The target was the SKP1-like protein from Papaver.

Target sequence: MITLKSCDKKFFVIEETVALQSKTLKRMMAGNENDEHILVPLTTIKGNVLAEVLDYCTKHAEVETSEEDKKIWDAQFVNFELDDETNSRMLLDMFQAAKFLNIEGLMDLTREKASEWMPRKTPEAKEAILRRIENHRQLND

Starting binder sequence: MSEDERLIAELQRRIQFLADRLREFRRRGESGTAAYIHLALMKAIYEHDVERARERVERARRQ

The two are predicted to dock like this:
Amino acid sequence: MITLKSCDKKFFVIEETVALQSKTLKRMMAGNENDEHILVPLTTIKGNVLAEVLDYCTKHAEVETSEEDKKIWDAQFVNFELDDETNSRMLLDMFQAAKFLNIEGLMDLTREKASEWMPRKTPEAKEAILRRIENHRQLND
Amino acid sequence: MSEDERLIAELQRRIQFLADRLREFRRRGESGTAAYIHLALMKAIYEHDVERARERVERARRQ
Repeated sequence: MITLKSCDKKFFVIEETVALQSKTLKRMMAGNENDEHILVPLTTIKGNVLAEVLDYCTKHAEVETSEEDKKIWDAQFVNFELDDETNSRMLLDMFQAAKFLNIEGLMDLTREKASEWMPRKTPEAKEAILRRIENHRQLND
Repeated sequence: MSEDERLIAELQRRIQFLADRLREFRRRGESGTAAYIHLALMKAIYEHDVERARERVERARRQ
């Protein structure tokens, strides 16, 4: 068992099999094999984000679930609209948490979700967004 | 220059541009807006792409 502490002081006790989805946690467990209680403070990850990250890790630690079923679950896990600030914040925070914890599958999933959102905008909308960014820079210079 | 090295150079330029825009948003107190969050996500994705491309370049050098 490993205990994770979020930056807003929420505690999550997880199985080692769940923790092994994270290469960062795997390294920490390998360095602390002496019957010591392992507490991992995550100073940049909020509890609501960590809960979502751990849901992903728990699903992907399941031995009996096929890779096809995990892909279906993944699609539903990120099935939300990115025009909403709360959803966009969660996606960003999950990507950053997955990067810090080195959870490659979750990084790829969140990256794919973000990329699908961006390409689904029309070429005119994408160009307009980029043009506003560039024009704002020039006006402020 | 390899394809990956060209990609790294382009991504670095995009990362710097986004960093400058994000700094402007923070200066204006707009770090909670959807526009800020989108730019921050794009920057984080590009940074990860740079890391992956650098790893491919290093692997190719060892062979």

All structures and binding effects described here were predicted by computation, and none was measured.

## Variant 1: D49N

In the starting design, which was the first incumbent, D49 on the binder's second helix formed a salt bridge with the target's R111. Edited by D49N, the binder was predicted to bind less strongly, and the edit was dropped.

No reliable pose emerged. Asparagine is about the size of aspartate but uncharged, so the loss probably reflected the missing attraction to R111.

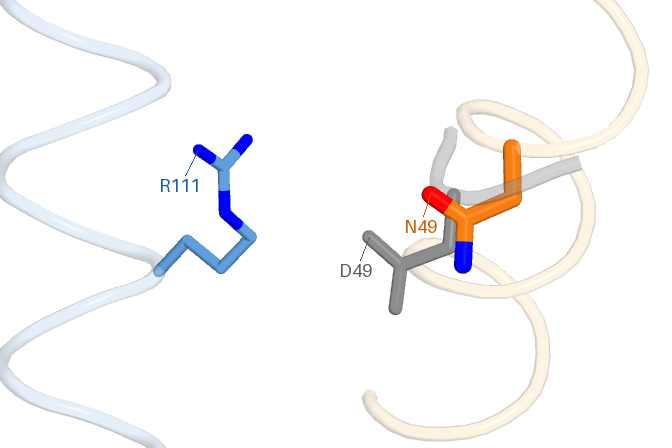
D49N beside the target's R111, with the old side chain in gray, the new one in orange and the target residue in blue. The close-ups each come from a single predicted structure, whose polar contacts are dashed; some don't hold up in repeat predictions, and the text doesn't count them.

## Variant 2: I37T

The binder's I37, also on the second helix, rested against the target's S88, R89 and L92. The I37T variant and the incumbent were predicted to bind about the same, so the incumbent stayed.

T37 kept the same partners. The pose shifted, letting the binder's H38 hydrogen-bond to the backbone of the target's L82, while binder residues L39 and M42 reached the target's L130 and K126, respectively. Threonine shares isoleucine's branched shape, which may have sufficed on this partly polar patch.

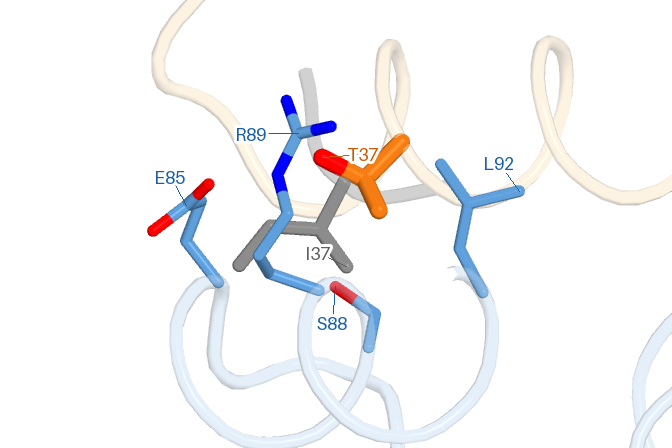
I37T with the target's E85, S88, R89 and L92.

## Variant 3: L39R

L39, on the binder's second helix, had no consistent contact with the target. With L39R introduced, the predicted verdict was a severe impairment, and leucine was retained.

The variant could not be placed on the target with confidence, and the contacts did not explain the loss. Possibly a long, charged side chain disturbed the binder's own packing or its approach to the target.

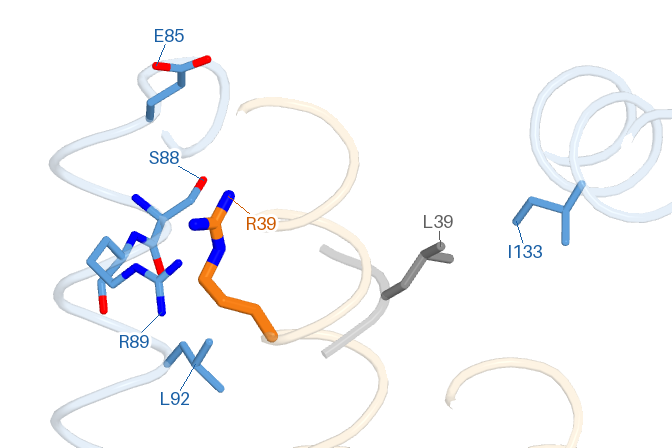
L39R laid onto the earlier design's pose, with the target's E85, S88, R89, L92 and I133.

## Variant 4: L41S

The binder's L41 sat on the second helix against a nonpolar patch formed by the target's L91, L92 and A114. The binder bearing L41S was predicted to engage the target far less tightly than the incumbent, and it was set aside.

The modelling gave no dependable pose. Serine is small and polar, so it probably left empty a space that leucine had fitted closely.

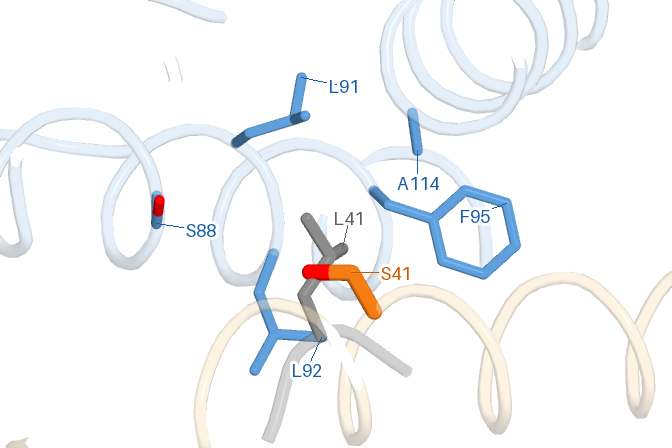
L41S with the target's S88, L91, L92, F95 and A114.

## Variant 5: H38F

H38, on the binder's second helix, lay against the target's W117. The predicted outcome of H38F was a gain in binding, and this variant became the incumbent.

In a shifted pose, F38 kept the contact with W117 and added the target's L82, A114 and M118. The binder's A34 also met the target's D83. Histidine's ring nitrogens are costly to bury without hydrogen-bond partners, whereas phenylalanine offers a larger, wholly nonpolar ring. It likely suited these hydrophobic neighbors better.

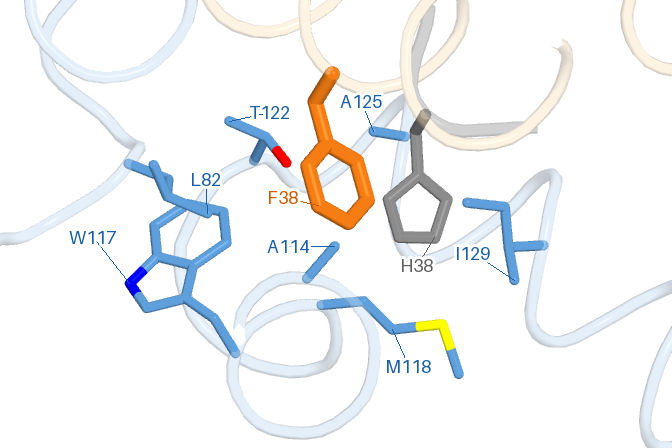
H38F with the target's L82, A114, W117, M118, T122, A125 and I129.

## Variant 6: R14Y

R14, on the binder's first helix, made no lasting contact with the target. Once edited by R14Y, the binder was expected to bind less strongly than the H38F incumbent, which stayed in place.

The pose moved, bringing Y14 against the target's K126 and the binder's M42 against the target's M118. These additions did not account for the loss, and they showed that a new contact need not improve a design.

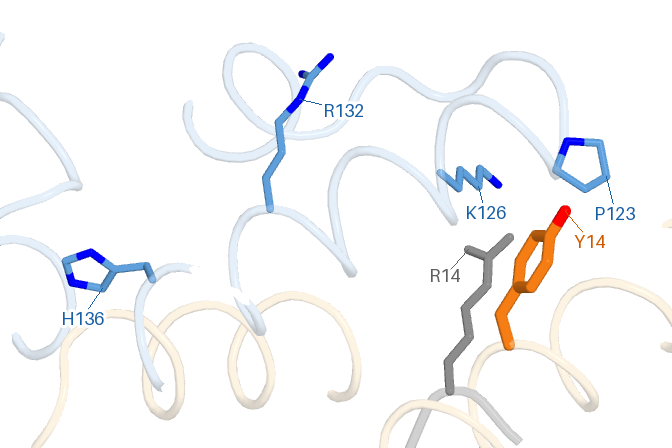
R14Y with the target's P123, K126, R132 and H136.

## Variant 7: A35D

A35, early in the binder's second helix, had no stable partner on the target. Set against the incumbent, the A35D variant was predicted to bind much more tightly. It took over as incumbent, carrying H38F/A35D.

D35 formed a salt bridge with the target's K121, hydrogen-bonded to its T122, and nestled against T122 and A125. The binder's F38 also reached K121, and its R21 reached the target's A128, although the bridge from binder R52 to target D108 was lost. The gain probably arose because one short carboxylate could satisfy both a positive charge and a hydrogen-bond donor on the same target loop, which alanine could not do.

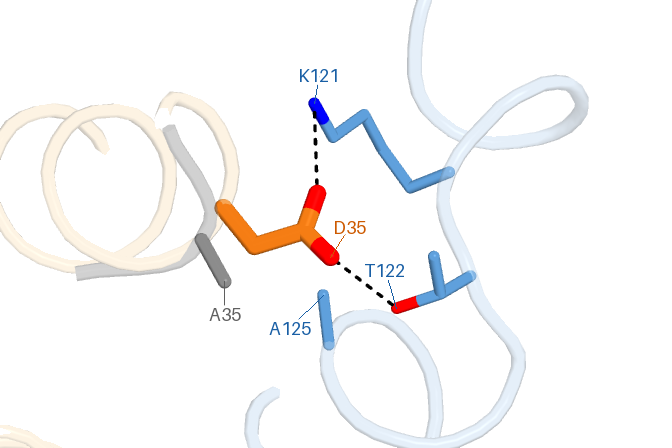
A35D with the target's K121, T122 and A125.

## Variant 8: D49W

The binder's D49 was still paired with the target's R111. When D49W was introduced, the computed verdict was a large impairment, and aspartate remained.

The binder adopted a different pose, with W49 against the target's D83, D84 and E85. Tryptophan, like asparagine, could not form the salt bridge, and its bulk may also have made the earlier arrangement untenable. Both edits pointed to a need for negative charge here.

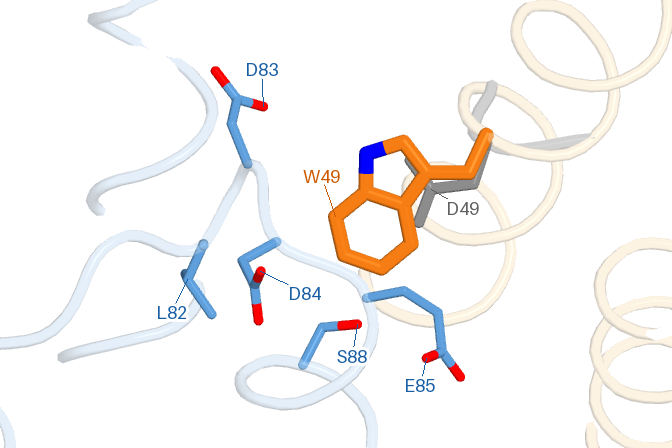
D49W with the old binder laid onto the new pose, showing the target's L82, D83, D84, E85 and S88.

## Variant 9: L18I

L18, on the binder's first helix, touched the target's A128 and I129. The binder bearing L18I was predicted to engage the target about as tightly as the incumbent, and the edit was not carried forward.

I18 held on to A128 alone, while the binder's R21 gained packing and a salt bridge with the target's E124. Either isomer may have supplied enough nonpolar surface, or the new bridge may have offset the lost contact.

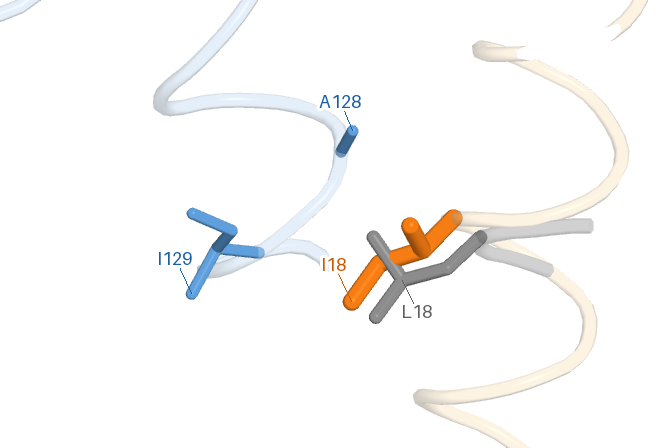
L18I with the target's A128 and I129.

## Variant 10: A44Y

The methyl group of A44, on the binder's second helix, lay against the target's F95. The predicted outcome of A44Y was a large loss of binding, so alanine was kept.

Y44 touched the target's F95, Q96 and K99, but the pose shifted. On the first helix, the binder's F17 and R21 left the target's A128, and its F25 left the target's E124. The large ring probably acted as a wedge where only a small side chain fitted, at a cost to contacts elsewhere.

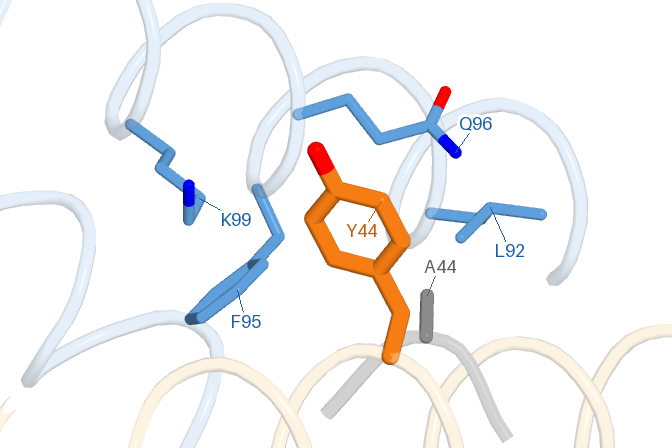
A44Y with the target's L92, F95, Q96 and K99.

## Variant 11: I45L

I45, on the binder's second helix, was packed against the target's F95 and R111. Edited by I45L, the binder was predicted to bind far less strongly, and the incumbent stood.

No trustworthy pose was found. Leucine matches isoleucine in size and nonpolar character but branches one carbon farther from the backbone. This site therefore seemed to depend on exact shape, unlike binder position 18, where the two isomers had fared alike.

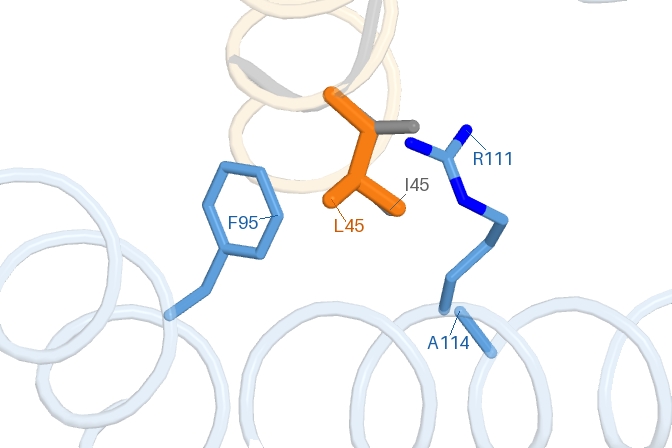
I45L laid onto the earlier design's pose, with the target's F95, R111 and A114.

## Variant 12: A40S

A40, on the binder's second helix, only grazed the target's L92. The A40S variant and the incumbent came out about level in predicted binding, and the edit was left behind.

S40 brushed L92 just as lightly. The binder's M42 gained the target's A114, while binder residues F17 and R21 lost the target's A128 and binder F25 lost the target's E124. There was apparently room for a hydroxyl. Since A44Y had lost the same first-helix contacts, their loss alone probably did not explain that variant's decline.

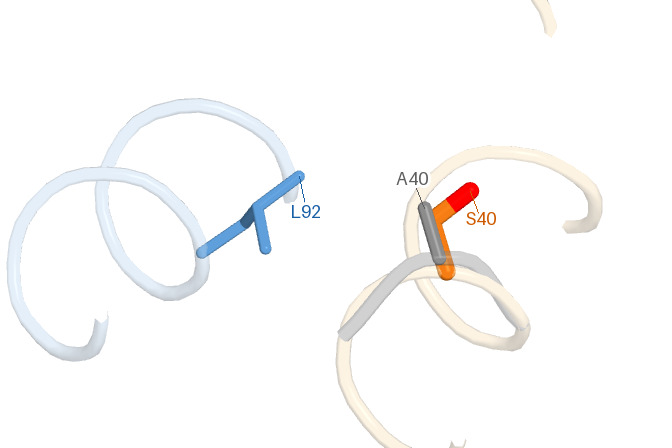
A40S with the target's L92.

## Variant 13: G32K

G32, in the loop between the binder's helices, made slight contact with the target's E85. With G32K introduced, the predicted verdict was essentially no change, so glycine stayed.

K32 remained at the fringe of E85 and formed no salt bridge. The binder's R14 picked up the target's I133, while its A34 lost E85. A flexible lysine on a loop can stay in water, which may be why the nearby opposite charge brought no benefit.

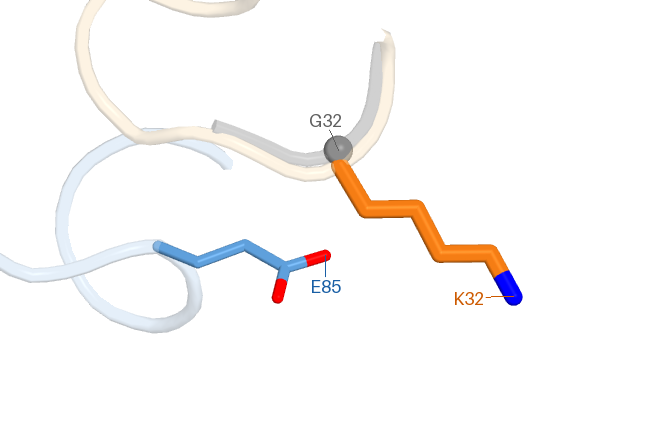
G32K with the target's E85.

## Variant 14: I45Q

The binder's I45 still lay against the target's F95 and R111. The binder bearing I45Q was predicted to engage the target much less tightly than the incumbent, and it was discarded.

Its position on the target was left uncertain. Glutamine lacks isoleucine's branch near the backbone and ends in a polar amide. Together with I45L, this suggested that the site required isoleucine's particular nonpolar shape.

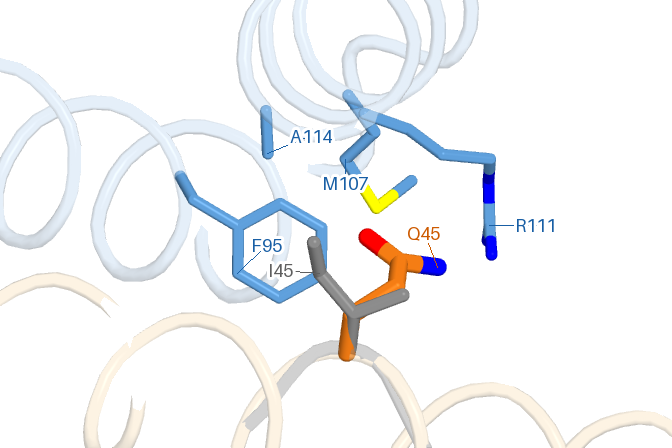
I45Q laid onto the earlier design's pose, with the target's F95, M107, R111 and A114.

## Variant 15: E10A

E10, on the binder's first helix, just reached the target's R132. The computed outcome of E10A was no real change in binding, and the incumbent was retained.

A10 had no regular target contact. The binder's M42 gained the target's A114, its R21 lost the target's A128, and its F25 and R28 lost their packing and salt bridge, respectively, with the target's E124. The glutamate's glancing contact had probably contributed little.

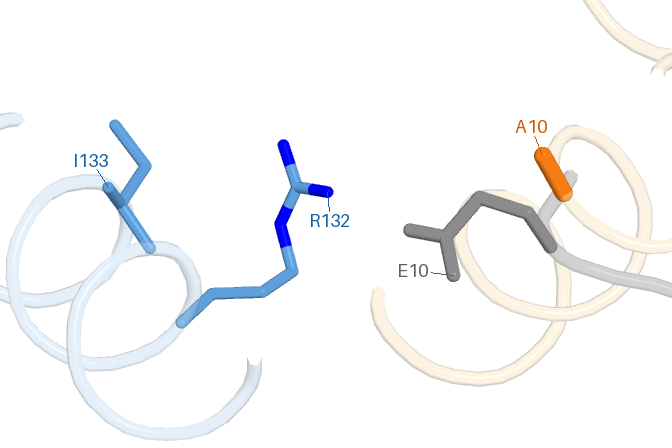
E10A with the target's R132 and I133.

## Variant 16: R14E

In the incumbent, the binder's R14 skimmed the target's R132. Edited by R14E, the binder was expected to bind less strongly, so arginine stayed.

E14 settled against R132 without a salt bridge, and the binder's R21 gained a bridge to the target's E124. As with R14Y, the contacts did not explain the loss. Arginine may have helped support the binder's own structure.

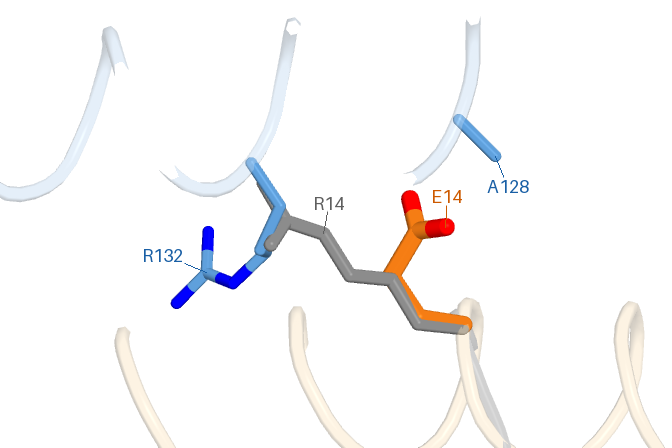
R14E with the old binder laid onto the new pose, showing the target's A128 and R132.

## Variant 17: L41M

The binder's L41 now touched the target's L91, L92, F95 and A114. Compared with the incumbent, the L41M variant was predicted to bind far more weakly, and it was not kept.

M41 retained these partners except L91. The binder's S31 gained a backbone hydrogen bond with the target's R89, and its I37 reached the target's W117. However, binder R21 lost target A128, and binder A34 lost target D83 and D84. Methionine is nonpolar but unbranched and flexible, so, like serine, it probably failed to reproduce leucine's close fit.

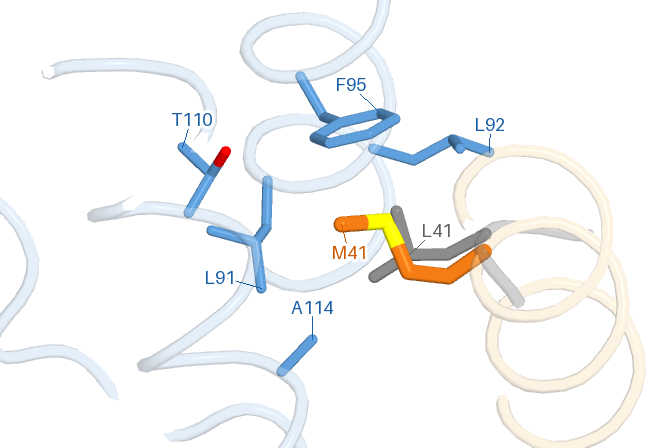
L41M with the target's L91, L92, F95, T110 and A114.

## What the predictions favored

The best design overall carried H38F/A35D. It had a confidently modelled interface and was predicted to bind far more strongly than the starting binder.

Final binder sequence: MSEDERLIAELQRRIQFLADRLREFRRRGESGTADYIFLALMKAIYEHDVERARERVERARRQ

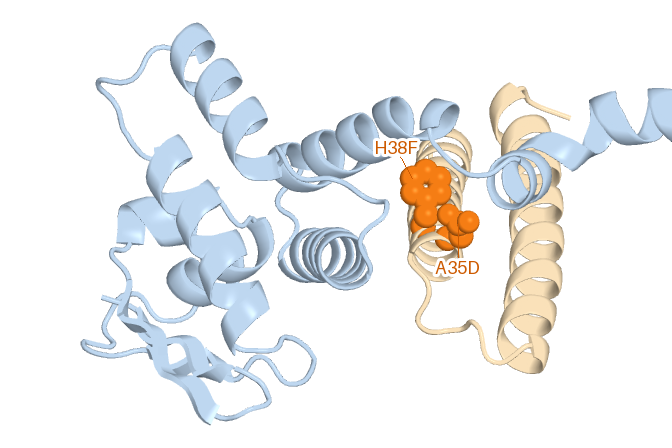
The whole final complex, with the target in pale blue, the binder in pale orange and the side chains that differ from the start as orange spheres.

The binder's second helix carried most of the interface, and the predictions favored closely fitting nonpolar side chains along it. These were phenylalanine at 38 against the target's L82, A114, W117 and M118, leucine at 41 against its L91, L92, F95 and A114, and isoleucine at 45 against its F95 and R111. Small alanine suited binder position 44, facing the target's F95. Leucine was favored at 39, which in the final complex touched the target's A125, A128 and I129.

On either side of this core, the predictions favored acidic binder residues: D35 for the target's K121 and T122, and D49 for its R111. Binder positions 10, 18, 32, 37 and 40 each tolerated the one edit tried, without predicted gain.

The predictions argued against removing the binder's negative charge at 49, adding bulk at 44, placing arginine at 39, or replacing R14 with tyrosine or glutamate. They also disfavored polar residues at 41 and 45, where even a nonpolar substitute of similar size brought a large predicted loss.